Scientist: The surface our antibody Fv covers is a strand near the target's N-terminus, with neighboring loops and part of a helix. The target is phosphocarrier protein HPr from Anaerolineaceae.

Target sequence: MKELNIYLNNQSGLHARPAKNFVNFVKEYSSDIAVLHGGKKANGKSLISILTLGVESGSTIKIEITGEDEEAAFSSLKESIEKGLLGE

Starting Fv: VH: EVQLVQSGAEVKKPGESLKISCRGSGYSFTSNTVGWVRQMPGKGLEWMGIIKLNFGDTRYSPSFQGQVTISADKSINTAYLQWSSLKASDTAMYYCARSSHIQVGPGALYEYWGQGTLVTVSS VL: DIQMTQSPSSLSASVGDRVTITCRASQSIGKALNWYQQKPGKTPKLLIYAASTLQSGVPSRFSGSGSGTDFTLTISSLQPEDFATYYCQQVYGNSPVSFGQGTKVEIK

Folding the sequences together gives this model.
Amino acid sequence: MKELNIYLNNQSGLHARPAKNFVNFVKEYSSDIAVLHGGKKANGKSLISILTLGVESGSTIKIEITGEDEEAAFSSLKESIEKGLLGE
Amino acid sequence: EVQLVQSGAEVKKPGESLKISCRGSGYSFTSNTVGWVRQMPGKGLEWMGIIKLNFGDTRYSPSFQGQVTISADKSINTAYLQWSSLKASDTAMYYCARSSHIQVGPGALYEYWGQGTLVTVSS
Amino acid sequence: DIQMTQSPSSLSASVGDRVTITCRASQSIGKALNWYQQKPGKTPKLLIYAASTLQSGVPSRFSGSGSGTDFTLTISSLQPEDFATYYCQQVYGNSPVSFGQGTKVEIK
């Protein structure tokens, strides 16, 4: 299992377009993707699950990545977030 | 244990060049962003800019754009802050800082701070 | 760019007092606000992030509140080691980072 800790300081948090971009990105990987916020856990490949978390701008989230391609998913997701996957 | 060790204090004259360093140890490369913060004598904290160690990408505060250069050597987990020509007004404490979190913009949660490098520029 | 204004710039207080420091952003920043403490001659220390989340190892007498433009740092019962300068920091979106000008808390 690989973990990413994100300080989600973008303008929209994890709503609308950032949420859609995230889901579309992680769906390409076979690994299970979980997003944790405020003691709640969401399926990272489900847009509705992500939106239900209610992640606002300035919040922290943890992403757990588990599976055969977890190293590739971890590295690619980390780089993509750093380059603006979740917007500004 | 995460540590940020900065290069030692500097005493310089106006017009001289200077490059100071911030070396990290004891952490994973989950967060690759190093920020630089200036504190002039008796004054508050000023954000100068950041560098992403893996990519070399920099972002500067508008107040410092063109005034300093931020660079890095990721092979030794080190960030640099440099001046081509120091001014007396550059006299200050300079901190580097890092986060254990990945950030979406230039902003960072500065959980770890170097000890500071005192730069004194006087005639 | 986002300007951060702290109030007051300084205050005098006694051990045991409740201390309140405010920080106002020039535009909405959601919860993208952190608080730092700096004792004389020392490096800054993170106290609170995401407006209200207490950093590990920080005493529970410290708390943060607010969202949008108005934020508050509260020390419920001031201790001798809390005499320091406090800074807010906004980290919103793609905007350049900025700190408030600081609030110096002095012994009365």

How does the Fv sit there?

Colleague: All structures and changes in binding here come from computation, not measurement. Numbering is sequential along each chain, and residues without a VH or VL label are the target's. CDR-H3 pairs with the strand at Asn5 and Tyr7, CDR-L3 meets the loop at Asn9, and VH Phe55 rests on the helix at Glu82 and Lys83.

Scientist: What happens in the first trial, VH G107T with VL A32Y?

Colleague: Predicted affinity is far lower. Originally, VH Gly107 in CDR-H3 grazes Asn9, and VL Ala32 in CDR-L1 just reaches Tyr7, Ser57 and Gly58. Larger side chains may crowd these spots, but the mutant cannot be placed reliably, and neither mutation can be blamed alone.

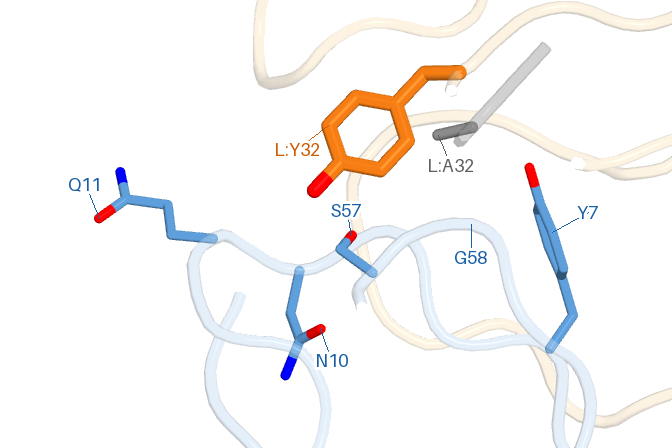
VL A32Y is shown near Tyr7, Ser57 and Gly58, with the old side chain gray, the new one orange and target residues blue. Here and below, any dashes link polar atoms that lie close in one sampled model; the text follows the consensus of the predictions, so the two can differ.

Scientist: And VH S100I with VH H101A?

Colleague: Predicted binding is about the same, so neither is kept. In CDR-H3, VH Ile100 loses serine's faint contact with Asn5. VH Ala101 still lies against Asn5, Ile6 and Tyr7, but lacks histidine's reach to Thr60. VH Val104 gains main-chain hydrogen bonds with Asn9 and Asn10, which may offset that loss and lost VL contacts with Tyr7.

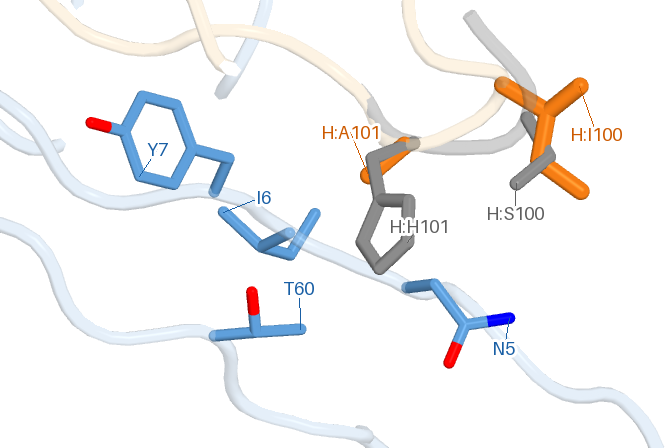
VH S100I and VH H101A are shown with Asn5, Ile6, Tyr7 and Thr60.

Scientist: What does VH I102M do?

Colleague: It is roughly neutral in silico. This CDR-H3 residue hydrogen-bonds backbone to backbone with Asn5 and Tyr7, and methionine preserves that pairing. Its flexible side chain keeps Lys78 and Glu82 while trading Ile6 for Ile81, apparently an even exchange.

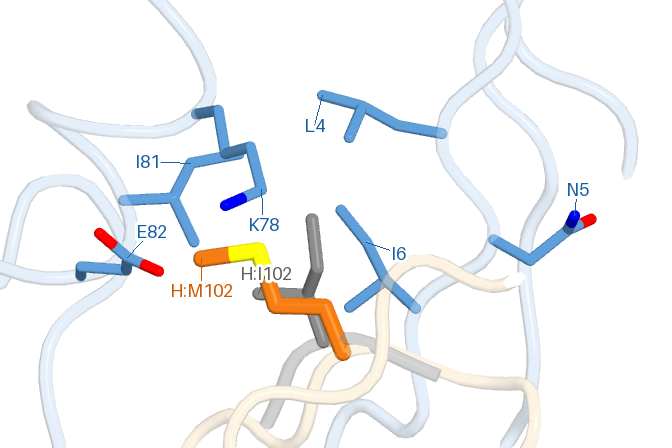
VH I102M is shown among Ile6, Lys78, Ile81 and Glu82.

Scientist: How about VH H101Q together with VH I102W?

Colleague: The pair underperforms in silico. It replaces the histidine covering the strand and the isoleucine between Ile6 and the helix. Tryptophan may be too bulky there, but with no dependable model of the complex, that is a guess.

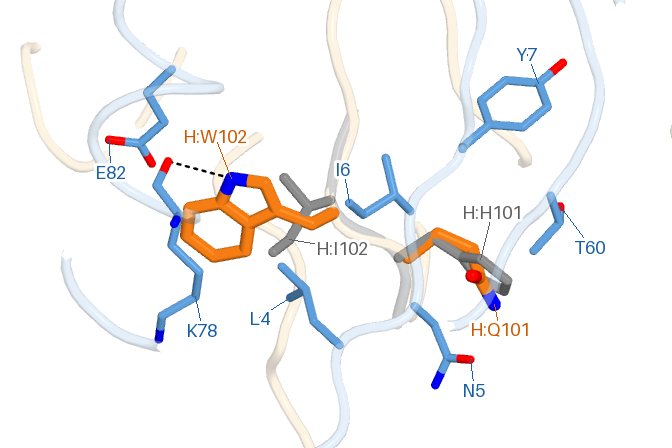
VH H101Q and VH I102W appear with Asn5, Ile6, Tyr7, Thr60, Lys78 and Glu82.

Scientist: What about VL V91S, in CDR-L3?

Colleague: Predicted affinity hardly moves. Valine packs against Tyr7, whereas serine hydrogen-bonds to it, and the backbone bond to Asn9 persists. A polar contact seems to substitute for a nonpolar one without net gain.

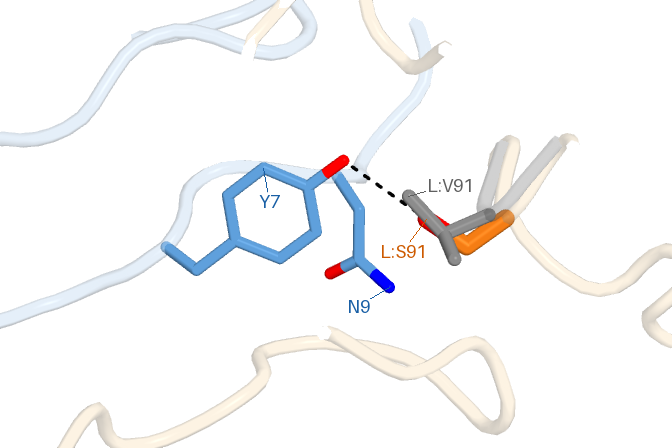
VL V91S is shown beside Tyr7 and Asn9.

Scientist: And VL N94D, in the same loop?

Colleague: It is computed to be about neutral. Asparagine touches and hydrogen-bonds to Glu88. Aspartate, which shares the glutamate's negative charge, loses those contacts and only brushes Gln11. That suggests the Glu88 bond contributes little.

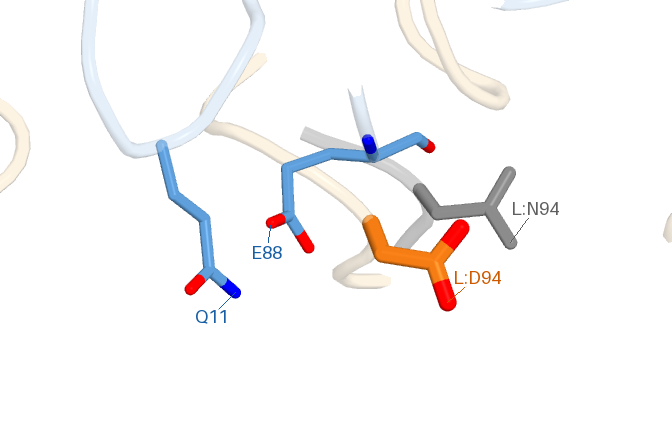
VL N94D is shown with Gln11 and Glu88.

Scientist: How does VH S100N fare?

Colleague: It performs much like the starting design in silico. Serine and asparagine both only skim Asn5, so this position seems peripheral.

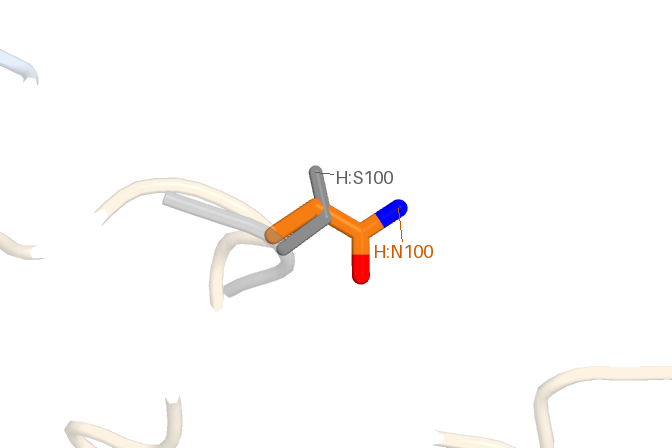
VH S100N is shown with no target residue close enough to draw.

Scientist: What comes of VH T30E with VH Q103W?

Colleague: They are predicted to diminish binding, and the starting design remains the current lead. VH Thr30 in CDR-H1 lightly contacts Lys78 and Glu82, while VH Gln103 in CDR-H3 leans on Tyr7. Repulsion from Glu82 or crowding at Tyr7 is conceivable, but the mutant's placement is too uncertain to tell.

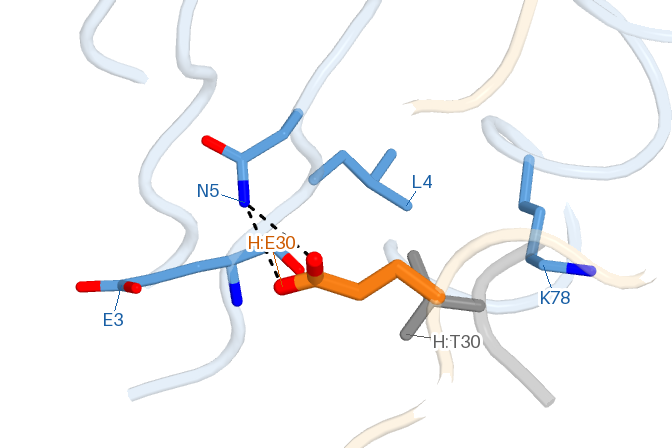
VH T30E is shown near Glu3, Leu4, Asn5 and Lys78.

Scientist: What about VL V91A?

Colleague: Predicted affinity is higher, and this becomes the current lead. Like valine, alanine packs against Tyr7 and bonds to Asn9 through its backbone, so the contacts do not explain the gain. Since serine is neutral, the site may prefer something both small and nonpolar.

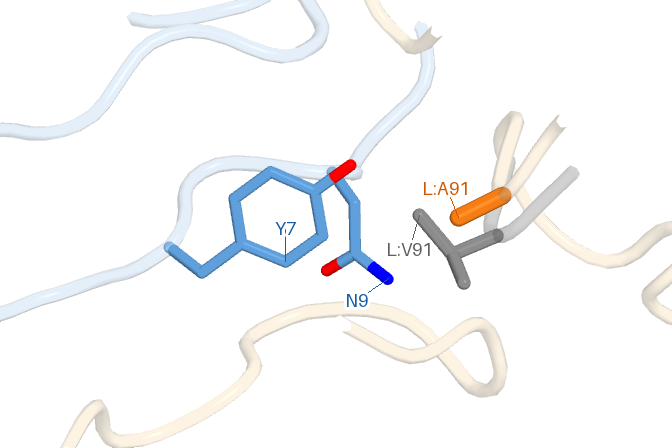
VL V91A is shown beside Tyr7 and Asn9.

Scientist: On that background, what does VL Y92K do?

Colleague: Computed binding is essentially unchanged, and the mutation is dropped. This CDR-L3 tyrosine rests on Gln11, whereas lysine merely grazes Asn9. Elsewhere, a new salt bridge from VH Lys52 to Glu88 may help balance losses such as the backbone bond between VL Lys31 and Ser57.

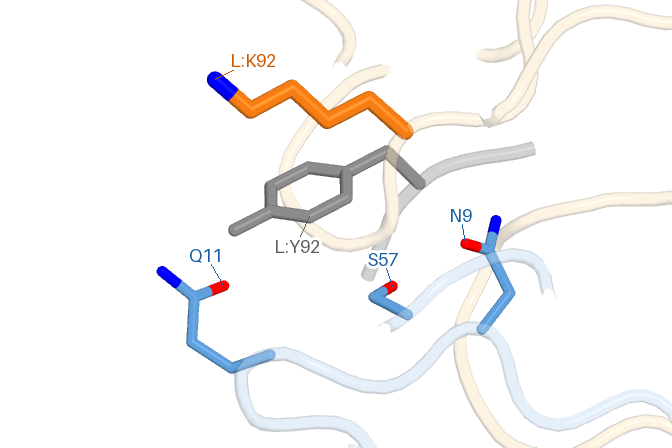
VL Y92K appears with Asn9, Gln11 and Ser57.

Scientist: And VH I102L?

Colleague: That is predicted to destabilize the complex. Backbone pairing survives, but side-chain packing moves from Ile6 and Lys78 to Leu4, Ile81 and Glu82, and VL loses contacts with Asn9, Gln11 and Ser57. Because unbranched methionine is tolerated, leucine's branch, farther out than isoleucine's, may be what shifts the fit.

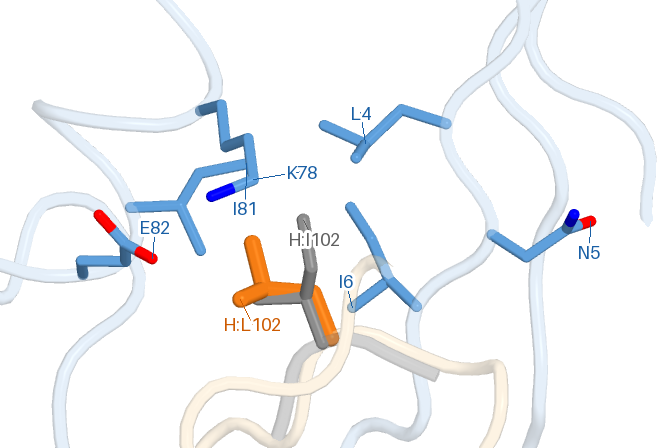
VH I102L is shown among Leu4, Ile6, Lys78, Ile81 and Glu82.

Scientist: How does the trial of VH Q103K with VL L33F turn out?

Colleague: It underperforms badly in silico. Lysine gives up most of glutamine's contact with Tyr7, and VH Phe55 comes off Glu82. VL position 33, in CDR-L1, has no consistent target contact as leucine or phenylalanine, so any effect there is probably indirect, through loop shape. Either mutation could be responsible.

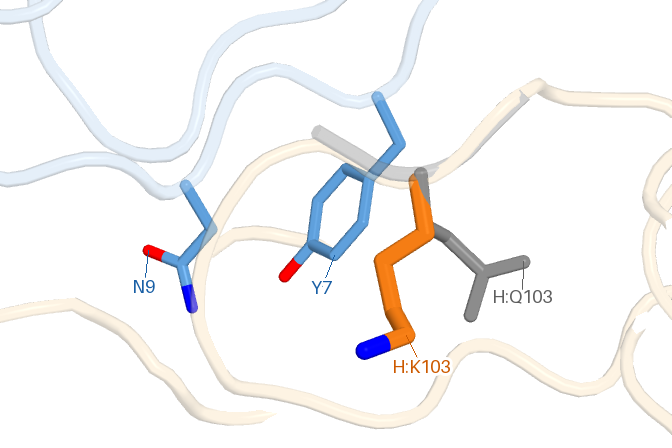
VH Q103K is shown with Tyr7 and Asn9.

Scientist: What does VH H101F do?

Colleague: It is predicted to boost binding, and joins VL V91A in the current lead. Histidine in the preceding lead touches Asn5, Ile6 and Thr60, and phenylalanine covers those plus Tyr7. A larger, nonpolar ring plausibly suits this face of the strand, although the earlier alanine variant suggests a ring is not essential. VL Lys31 also gains a salt bridge with Glu56.

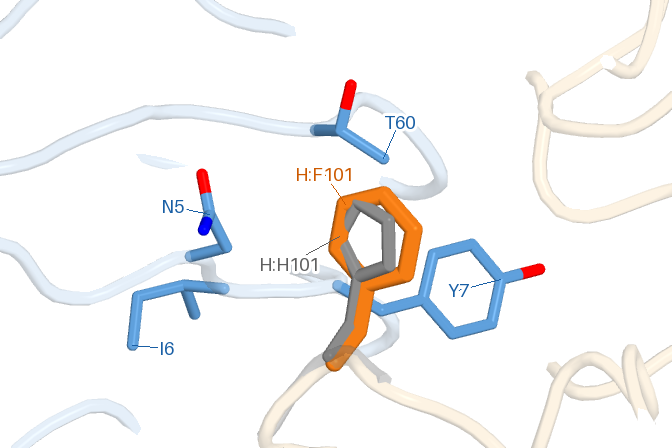
VH H101F is shown against Asn5, Ile6, Tyr7 and Thr60.

Scientist: What about VH G107T with VL A50Y?

Colleague: The combination is computed to be strongly unfavorable. Threonine packs against Tyr7 and Asn9 but loses glycine's backbone bond to Asn9. In CDR-L2, alanine scarcely reaches Gly58 and Ser59, while tyrosine presses on both and hydrogen-bonds to Ser59. Meanwhile the Glu56 salt bridge disappears, as does a bond from VH Lys52 to the Glu82 backbone. The added bulk may gain local contacts at the expense of the wider fit.

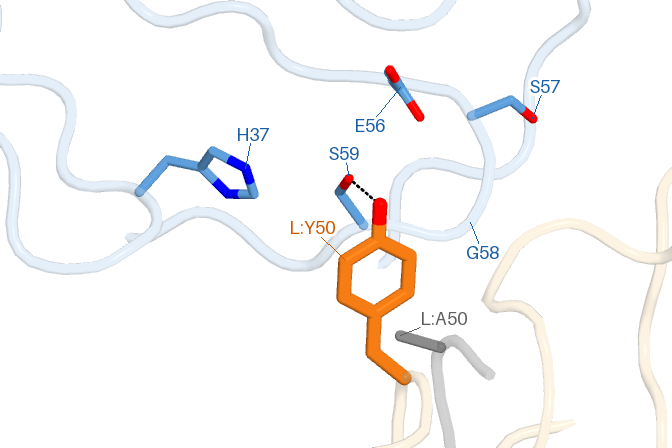
VL A50Y appears near Glu56, Ser57, Gly58 and Ser59.

Scientist: And VH V104L with VL Y92F?

Colleague: This pair outperforms the current lead in silico, and both are kept. In CDR-H3, leucine retains valine's packing against Leu8, Asn10 and Leu86 and its backbone bond to Asn9. It adds Ile6, though a backbone bond with Tyr7 goes. Phenylalanine stays against Gln11 without tyrosine's hydrogen bond to that residue's backbone. Fuller hydrophobic packing is a plausible reason, but neither mutation is tried alone.

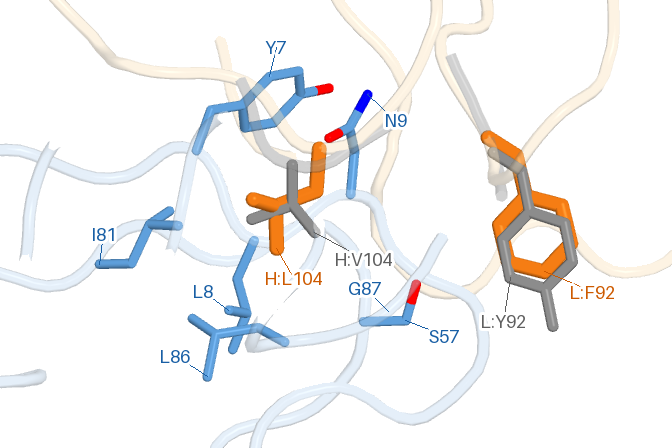
VH V104L and VL Y92F are shown with Tyr7, Leu8, Asn9 and Leu86.

Scientist: Which design is best overall?

Colleague: The one carrying VH H101F, VH V104L, VL V91A and VL Y92F. Its predicted affinity is far higher than the starting design's, and its interface is modelled with confidence.

Final Fv: VH: EVQLVQSGAEVKKPGESLKISCRGSGYSFTSNTVGWVRQMPGKGLEWMGIIKLNFGDTRYSPSFQGQVTISADKSINTAYLQWSSLKASDTAMYYCARSSFIQLGPGALYEYWGQGTLVTVSS VL: DIQMTQSPSSLSASVGDRVTITCRASQSIGKALNWYQQKPGKTPKLLIYAASTLQSGVPSRFSGSGSGTDFTLTISSLQPEDFATYYCQQAFGNSPVSFGQGTKVEIK

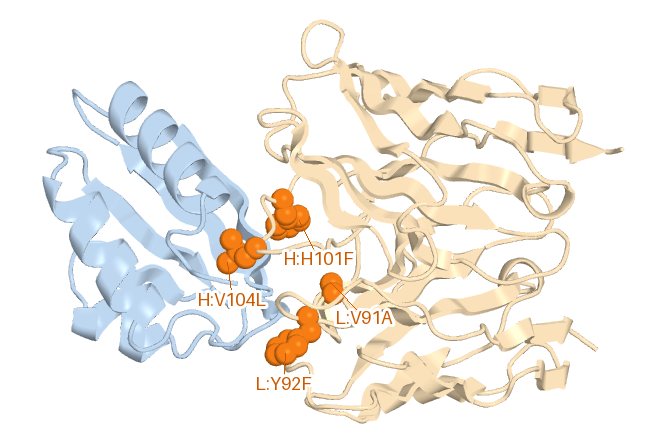
The whole final complex is shown with the target pale blue, the binder pale orange and the side chains that differ from the start as orange spheres.

Scientist: So what does this target want from a binder?

Colleague: The predictions favor a CDR-H3 that pairs its backbone with Asn5 and Tyr7 and covers that strand with hydrophobic side chains. That means phenylalanine at VH 101 and isoleucine at VH 102, where methionine is tolerated. They also favor a small, nonpolar alanine at VL 91 beside Tyr7, and leucine at VH 104, against Ile6, Leu8 and Leu86, together with phenylalanine at VL 92 on Gln11. Backbone hydrogen bonds from both CDR3 loops hold Asn9, while VH 100 and VL 94 seem more permissive.

The predictions disfavor leucine at VH 102. They also disfavor threonine at VH 107 paired with tyrosine at VL 32 or VL 50, and the combinations that put tryptophan at VH 102 or replace VH Gln103, though individual blame there is unresolved. Added size appears to pay where it extends hydrophobic packing while preserving the backbone bonds around Asn9.